A binder for this site on YjcQ, a protein from Dethiosulfovibrio, had to cover valine-rich strands while accommodating the charged side chains and backbone polar groups around them. Burying valines calls for nonpolar surface, whereas polar groups lose their water on burial and need new partners.

Target sequence: MMKLETKELVLVAIYTEYQKDLPKMESISPDSIGIDPQLFNVAICKLDNEGYIRDAVMVFAGDEAFPVVVRTSKVKITNTGIEYIEGLFEIERSSRRYDKVRKVAEKLVDNVASQVLIGYITQVLAGF

Starting minibinder, 71 residues: PLSLDEYVEVRQLAKENGLEAARKYLESKGVSPAIIELFENMIRAFGDDISDEEFKAKFSYAIKREEKKAQ

A model of the two together, with the target as the first chain:
């Protein structure tokens, strides 16, 4: 698997959680996917701005351009975000949800920078 | 400086009496304008949707970020 940007790692996590029957988007956090909190917050902001997700709650300090606090509990991935991830991972639109998540895990298995995220994805697979 | 538990009490004050009352209280305690604005933004963004524990955790992180900027 090729190298992923921080925002793509975050979007993969959101995509994976979205595949559950009962997604809990608050499960996606800096700690749960192994990303620096500041980089995570910037990534959420970028994903929202680019239309890959919606309904992120973002809190800004002063006139800073990027949030100091985010809340993901109401976040939804958009069709644009889904198409981006499925294109990137070569996932067929018609695939079963389990197979979609398994393919994400398979494509990431050799990515050293994504080990905590792979752990998150594996837990999702175990719960199918 | 106020403890996180004291900020939870101010969160309750904001709920009961509005953000203006909370702001006046924090000003009377000498809390900086930057921290007060951050507190207000937290209340506006989350309202009653998060627990006191989640509020403390998120606000603690934000305060630490603001304090580092002042160094």

All structures and outcomes described here were computed, and none was measured. In the starting model, binder M42 and F46 covered target V59 and V69, with F46 also reaching target V57 and R71. Binder Y61 and A62 lay against target V68, and salt bridges engaged target E64, R71 and K74. Each variant was built on the running best and compared with it; all mutations refer to the binder.

R65K was predicted to be deleterious. In helix 4, the arginine had formed a salt bridge with target E64 and rested against target V68, whereas the lysine variant could not be placed reliably. Charge was conserved, so the reach or flat shape of the guanidinium group may have mattered.

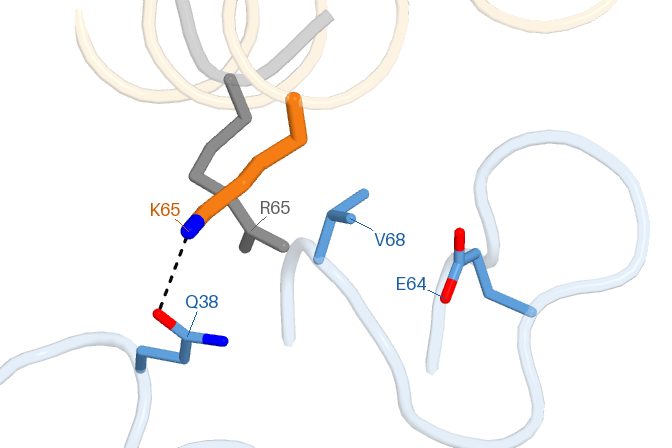
R65K near target Q38, E64 and V68, with the old side chain in gray, the new one in orange and target residues in blue. Here and below, any dashes link polar atoms that lie close in one sampled model; the text goes by what most predictions agree on, which may be fewer bonds.

A45G+K69T was expected to reduce affinity. A45, in helix 3, had only grazed target V57 and V59, while K69, in helix 4, had paired with target E64. The variant's binding mode was uncertain, and either a more flexible helix or the missing charge could have been responsible.

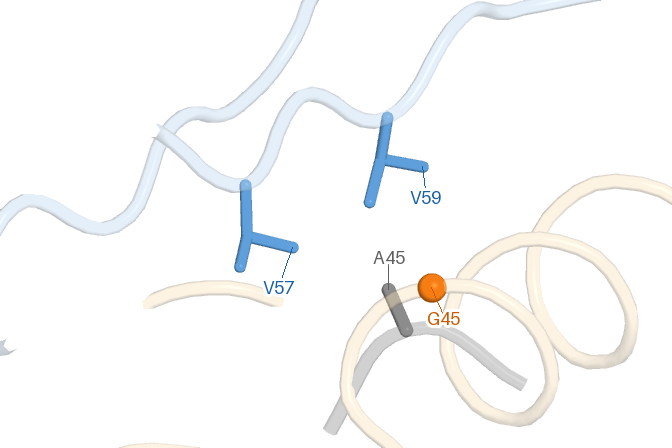
A45G with target V57 and V59.

For N41Y, the prediction was strongly deleterious. The helix 3 asparagine had hydrogen-bonded to the backbone of target F60, and with tyrosine no dependable complex emerged. A rigid ring may have been unable to present its polar group to that loop.

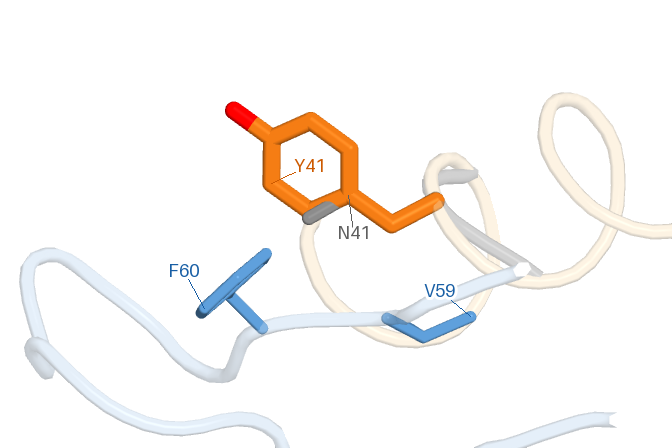
N41Y, overlaid on the earlier design's pose, with target V59 and F60.

Y61M was expected to reduce affinity sharply. The helix 4 tyrosine had lain against target P37 and V68, and its replacement left the docking uncertain. A flexible methionine probably could not reproduce the broad face of the ring.

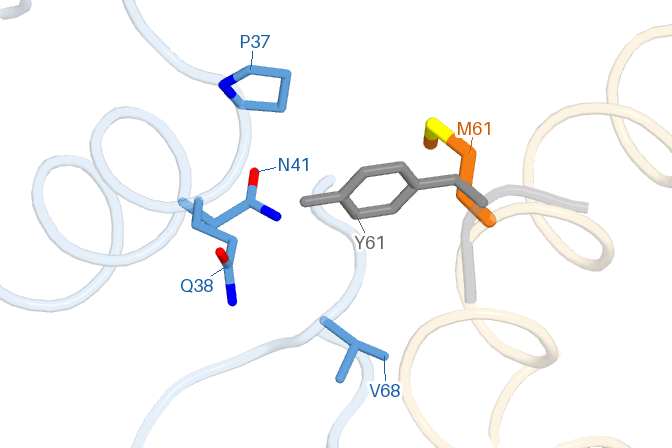
Y61M with target P37, Q38, N41 and V68.

M42R+K69H was predicted to be highly deleterious. M42 had covered target V59 and V69, and K69 had bridged to target E64; the variant had no well-defined placement. Putting a charge against valines was a plausible cost, but could not be separated from exchanging lysine for a mostly uncharged histidine.

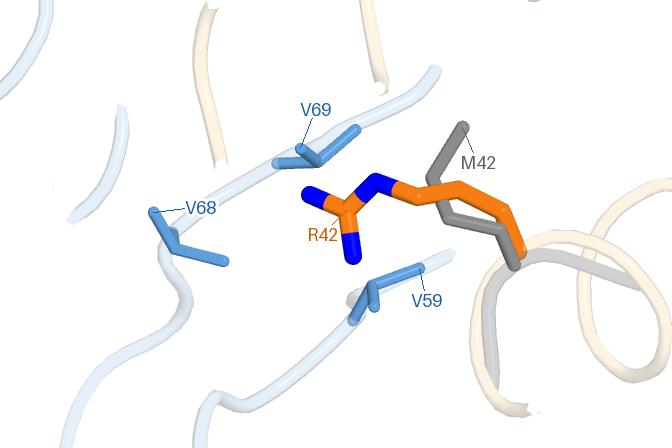
M42R, overlaid on the earlier design's pose, with target V59, V68 and V69.

S60G was predicted to be beneficial and became the running best. Neither serine nor glycine at this helix 4 position touched the target consistently, and binder M42 lost its packing against target V69. The contacts did not explain the gain.

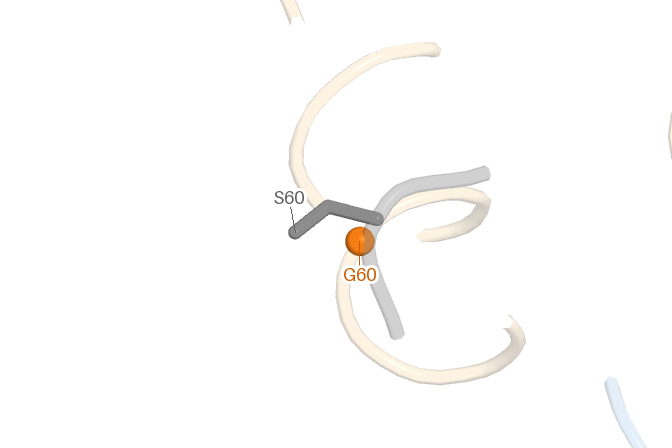
S60G, with no target residue near enough to be drawn.

A45E+I50Q was expected to reduce affinity. Glutamate pressed against target V59, which alanine had only skimmed, while glutamine in the binder's loop kept little of the isoleucine's contact with target R71. Binder L38 gained packing on target A61, and binder F46 a backbone hydrogen bond to target R71. However, binder N41 lost its bond to target F60, and binder K58 no longer lay against target R71. A carboxylate beside valine and thinner cover for the arginine were both possible penalties.

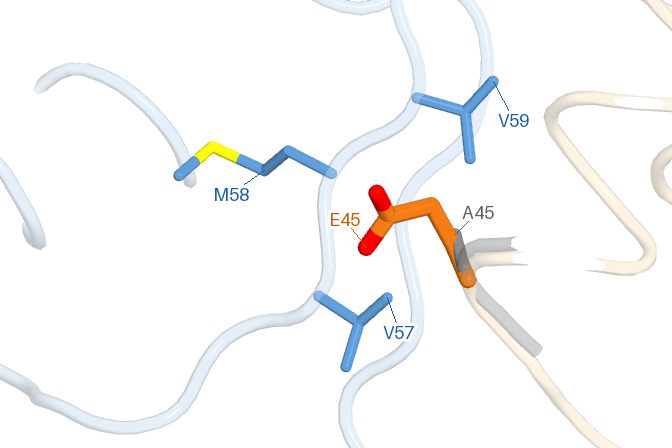
A45E with target V57, M58 and V59.

L38F was also predicted to be deleterious. The helix 3 leucine had made only glancing contact with target V59, A61 and V68. Phenylalanine packed against these and target F60 and V69, but binder A62 lost contact with target V68. The larger ring may have gained its contacts at the expense of the neighboring helix's fit.

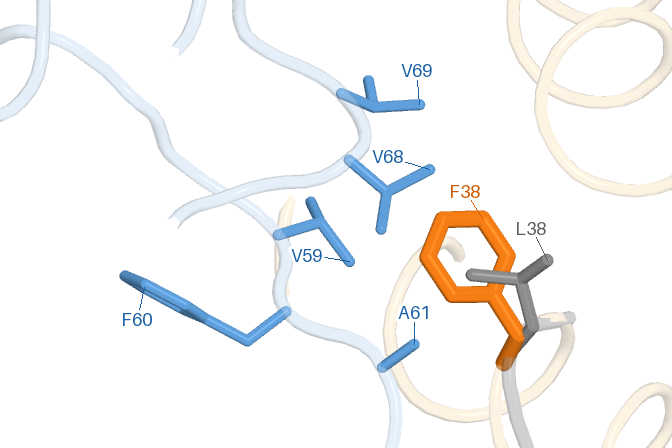
L38F with target V59, F60, A61, V68 and V69.

With L38V, affinity was again expected to fall. Valine sat against target A61 and V68, and binder M42 regained target V69, but a salt bridge that binder D49 made with target R71 in the running best disappeared. Both a larger and a smaller side chain had thus tightened local contact while disturbing other positions, suggesting that leucine better suited the overall fit.

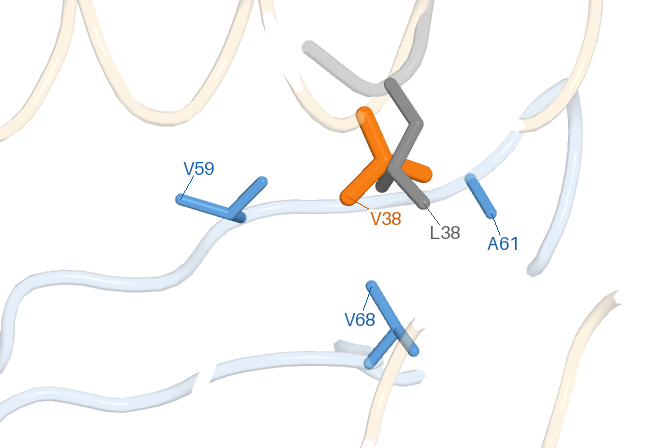
L38V with target V59, A61 and V68.

N41R+E66I was expected to enhance affinity, and both mutations were carried forward. Arginine kept the hydrogen bond to the backbone of target F60 and added one to that of target G62, as suits a long, flexible donor. In helix 4, isoleucine removed a negative charge near target E64 and packed against target A61. Binder M42 recovered target V69, while binder R65 left target V68. Both mutations were chemically plausible contributors, but neither was tested alone.

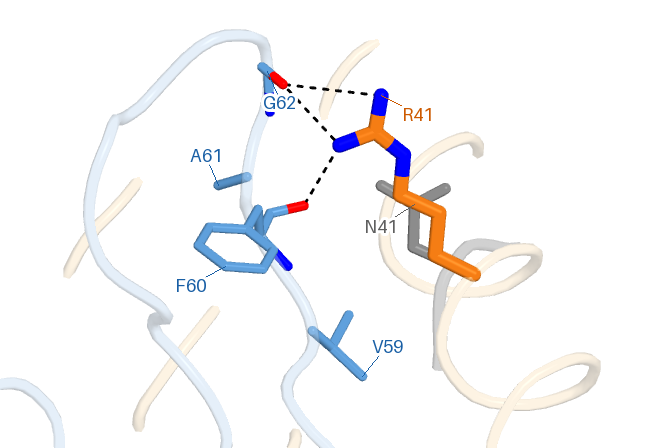
N41R with target V59, F60, A61 and G62.

Y61D was predicted to be severely deleterious. In the running best, the tyrosine lay against target P37 and hydrogen-bonded to the backbone of target Q38. The short, charged aspartate made no persistent contact, and a new bond from binder R65 to the backbone of target V68 did not compensate. Together with Y61M, this suggested a need for the aromatic ring, its hydroxyl or both.

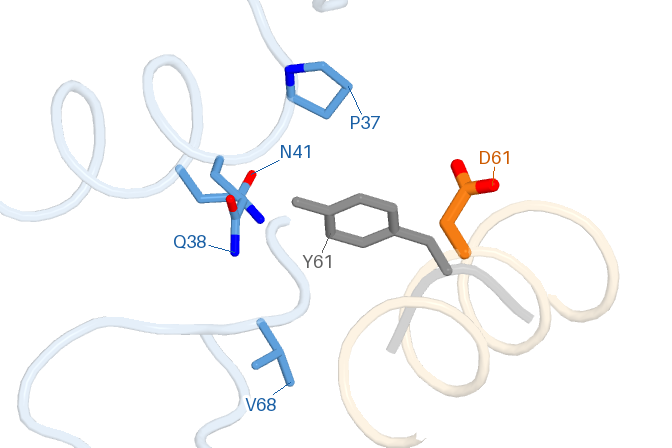
Y61D with target P37, Q38, N41 and V68.

I43T was predicted to be beneficial and was retained in the running best. Neither side chain at this helix 3 position engaged the target steadily, so the contacts offered no reason for the improvement.

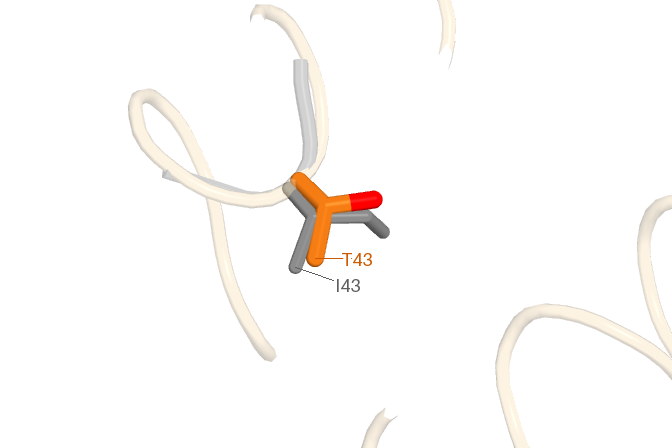
I43T, with no target residue within drawing range.

The predicted effect of E37Q was neutral, and it was not adopted. The helix 3 glutamate had only brushed target G62, whereas glutamine hydrogen-bonded to its backbone. That bond may have added little over the hydration it replaced.

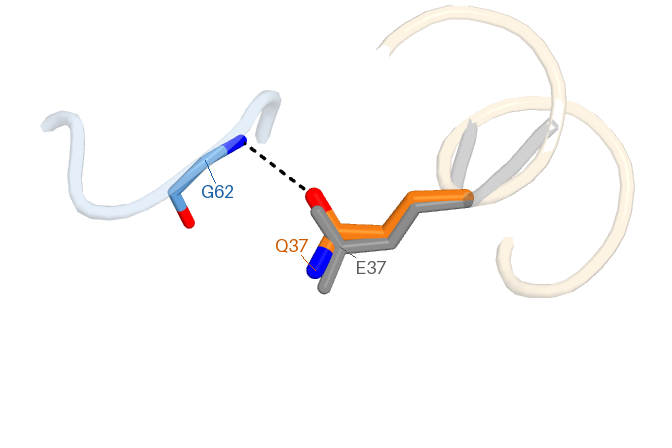
E37Q with target G62.

K68E was expected to leave affinity essentially unchanged and was not kept. Neither residue at this helix 4 position had a lasting target contact. Binder R65 traded its salt bridge with target E64 for a hydrogen bond to target Q38, at no apparent net cost.

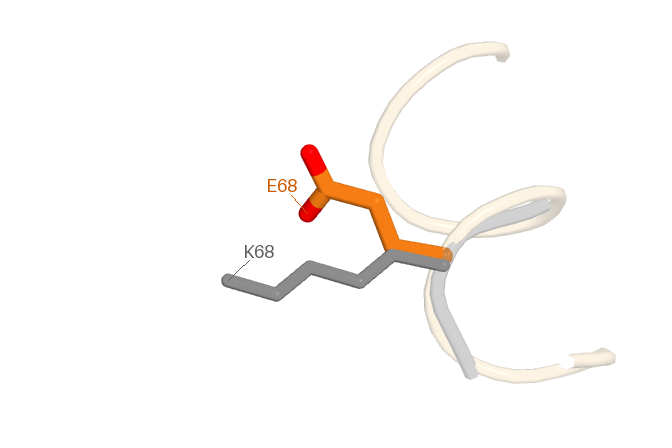
K68E, with no target residue close enough to show.

P33A was likewise predicted to be neutral, leaving the running best unchanged. Proline and alanine both lacked stable target contacts from this position in helix 3. The salt bridge between binder R65 and target E64 was again lost, suggesting that this pairing alone did not account for the arginine's value.

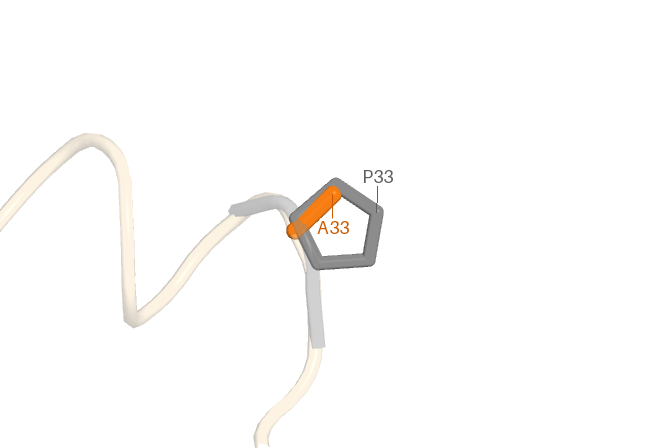
P33A, with no target residue near enough to appear.

F46L+K58F was expected to reduce affinity. In helix 3, leucine kept contact with target V57 and R71 but no longer reached target V59 and V69. In helix 4, phenylalanine packed along target V69, V70 and R71 and removed a like charge near the arginine, but gave up the lysine's hydrogen bond to the V70 backbone. Binder E54 also stopped packing against target R71. Exposed valines or the missing bond could have outweighed the electrostatic relief.

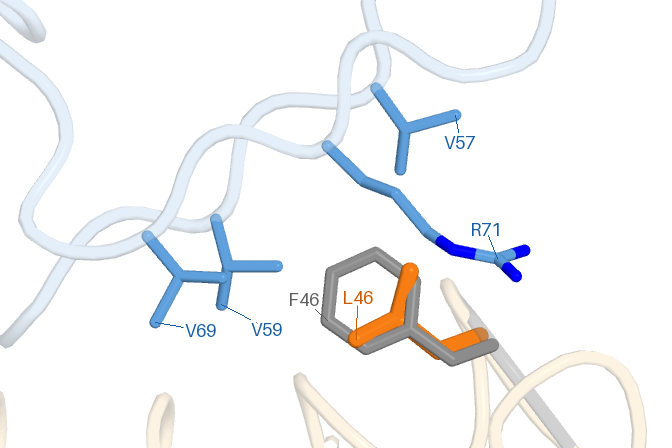
F46L with target V57, V59, V69 and R71.

For A34D+K58Q, a large reduction in affinity was expected. Position 34, in helix 3, had no regular target contact before or after. Glutamine preserved the lysine's contact with target V69 and its bond to the V70 backbone, but both it and binder E54 ceased to pack against target R71. The E54 loss recurred from the K58F-containing variant, hinting that lysine helped organize this region, although an indirect effect of A34D could not be excluded.

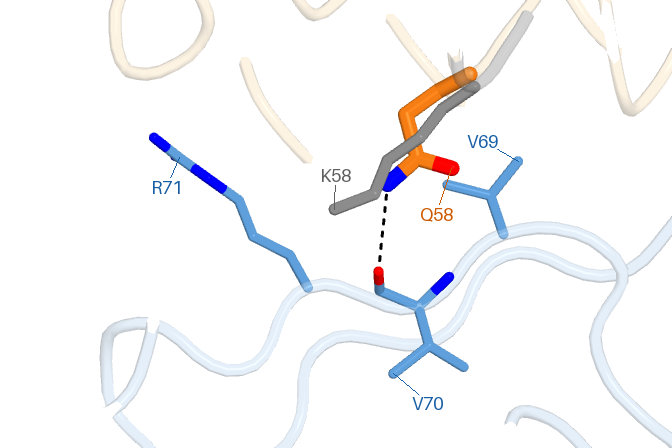
K58Q with target V69, V70 and R71.

L38R+R65F was predicted to be strongly deleterious. L38 had lightly touched target V59 and V68, while R65 had rested on target Q38 and paired with target E64. No trustworthy arrangement was obtained for the variant. It put a charge beside valines and a nonpolar ring beside polar residues, and either mismatch may have contributed.

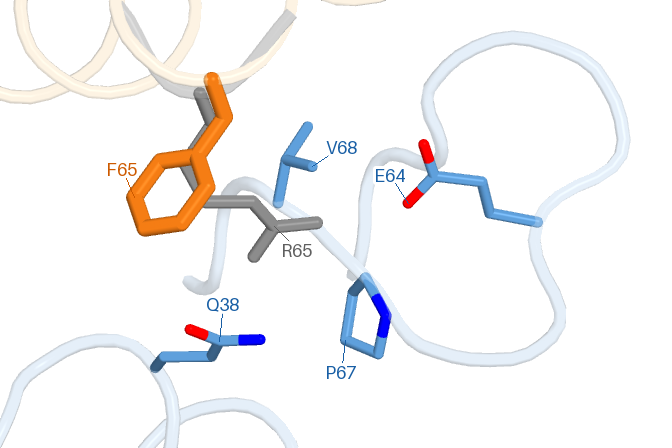
R65F, overlaid on the earlier design's pose, with target Q38, E64, P67 and V68.

The best design overall was N41R+I43T+S60G+E66I. It was predicted to be far better than the start, and its interface was modelled with confidence.

Final sequence: PLSLDEYVEVRQLAKENGLEAARKYLESKGVSPAIIELFERMTRAFGDDISDEEFKAKFGYAIKRIEKKAQ

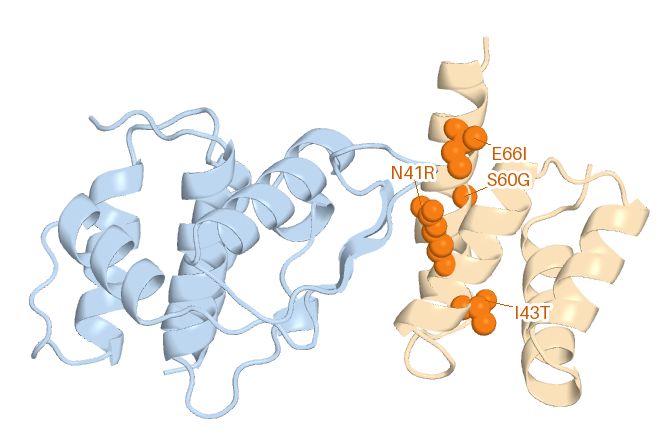
The final complex, with the target in pale blue, the binder in pale orange and side chains that differ from the start as orange spheres.

Overall, the predictions favored a nonpolar center, with binder M42 and F46 over the target's strand valines, A62 against target V68, and tyrosine at binder position 61 against target P37 and Q38. Around it, they favored a flexible hydrogen-bond donor at binder position 41 for the backbone of target F60 and G62, together with a nonpolar residue at position 66 beside target A61. Binder R65 and K69 supplied positive charge near target E64. At the other edge, binder D49, I50, E54 and K58 surrounded target R71, with D49 also pairing with target K74 and K58 bonding to the target V70 backbone. The support for several of these positions came only from paired mutations, and the preference for binder T43 and G60 remained unexplained.

The predictions argued against replacing binder Y61, R65 or L38, against tyrosine at position 41 and, less certainly, against placing charges on the target's valines or thinning the packing around target R71. Added contacts were not in themselves an advantage, particularly when they came at the cost of others elsewhere in the interface.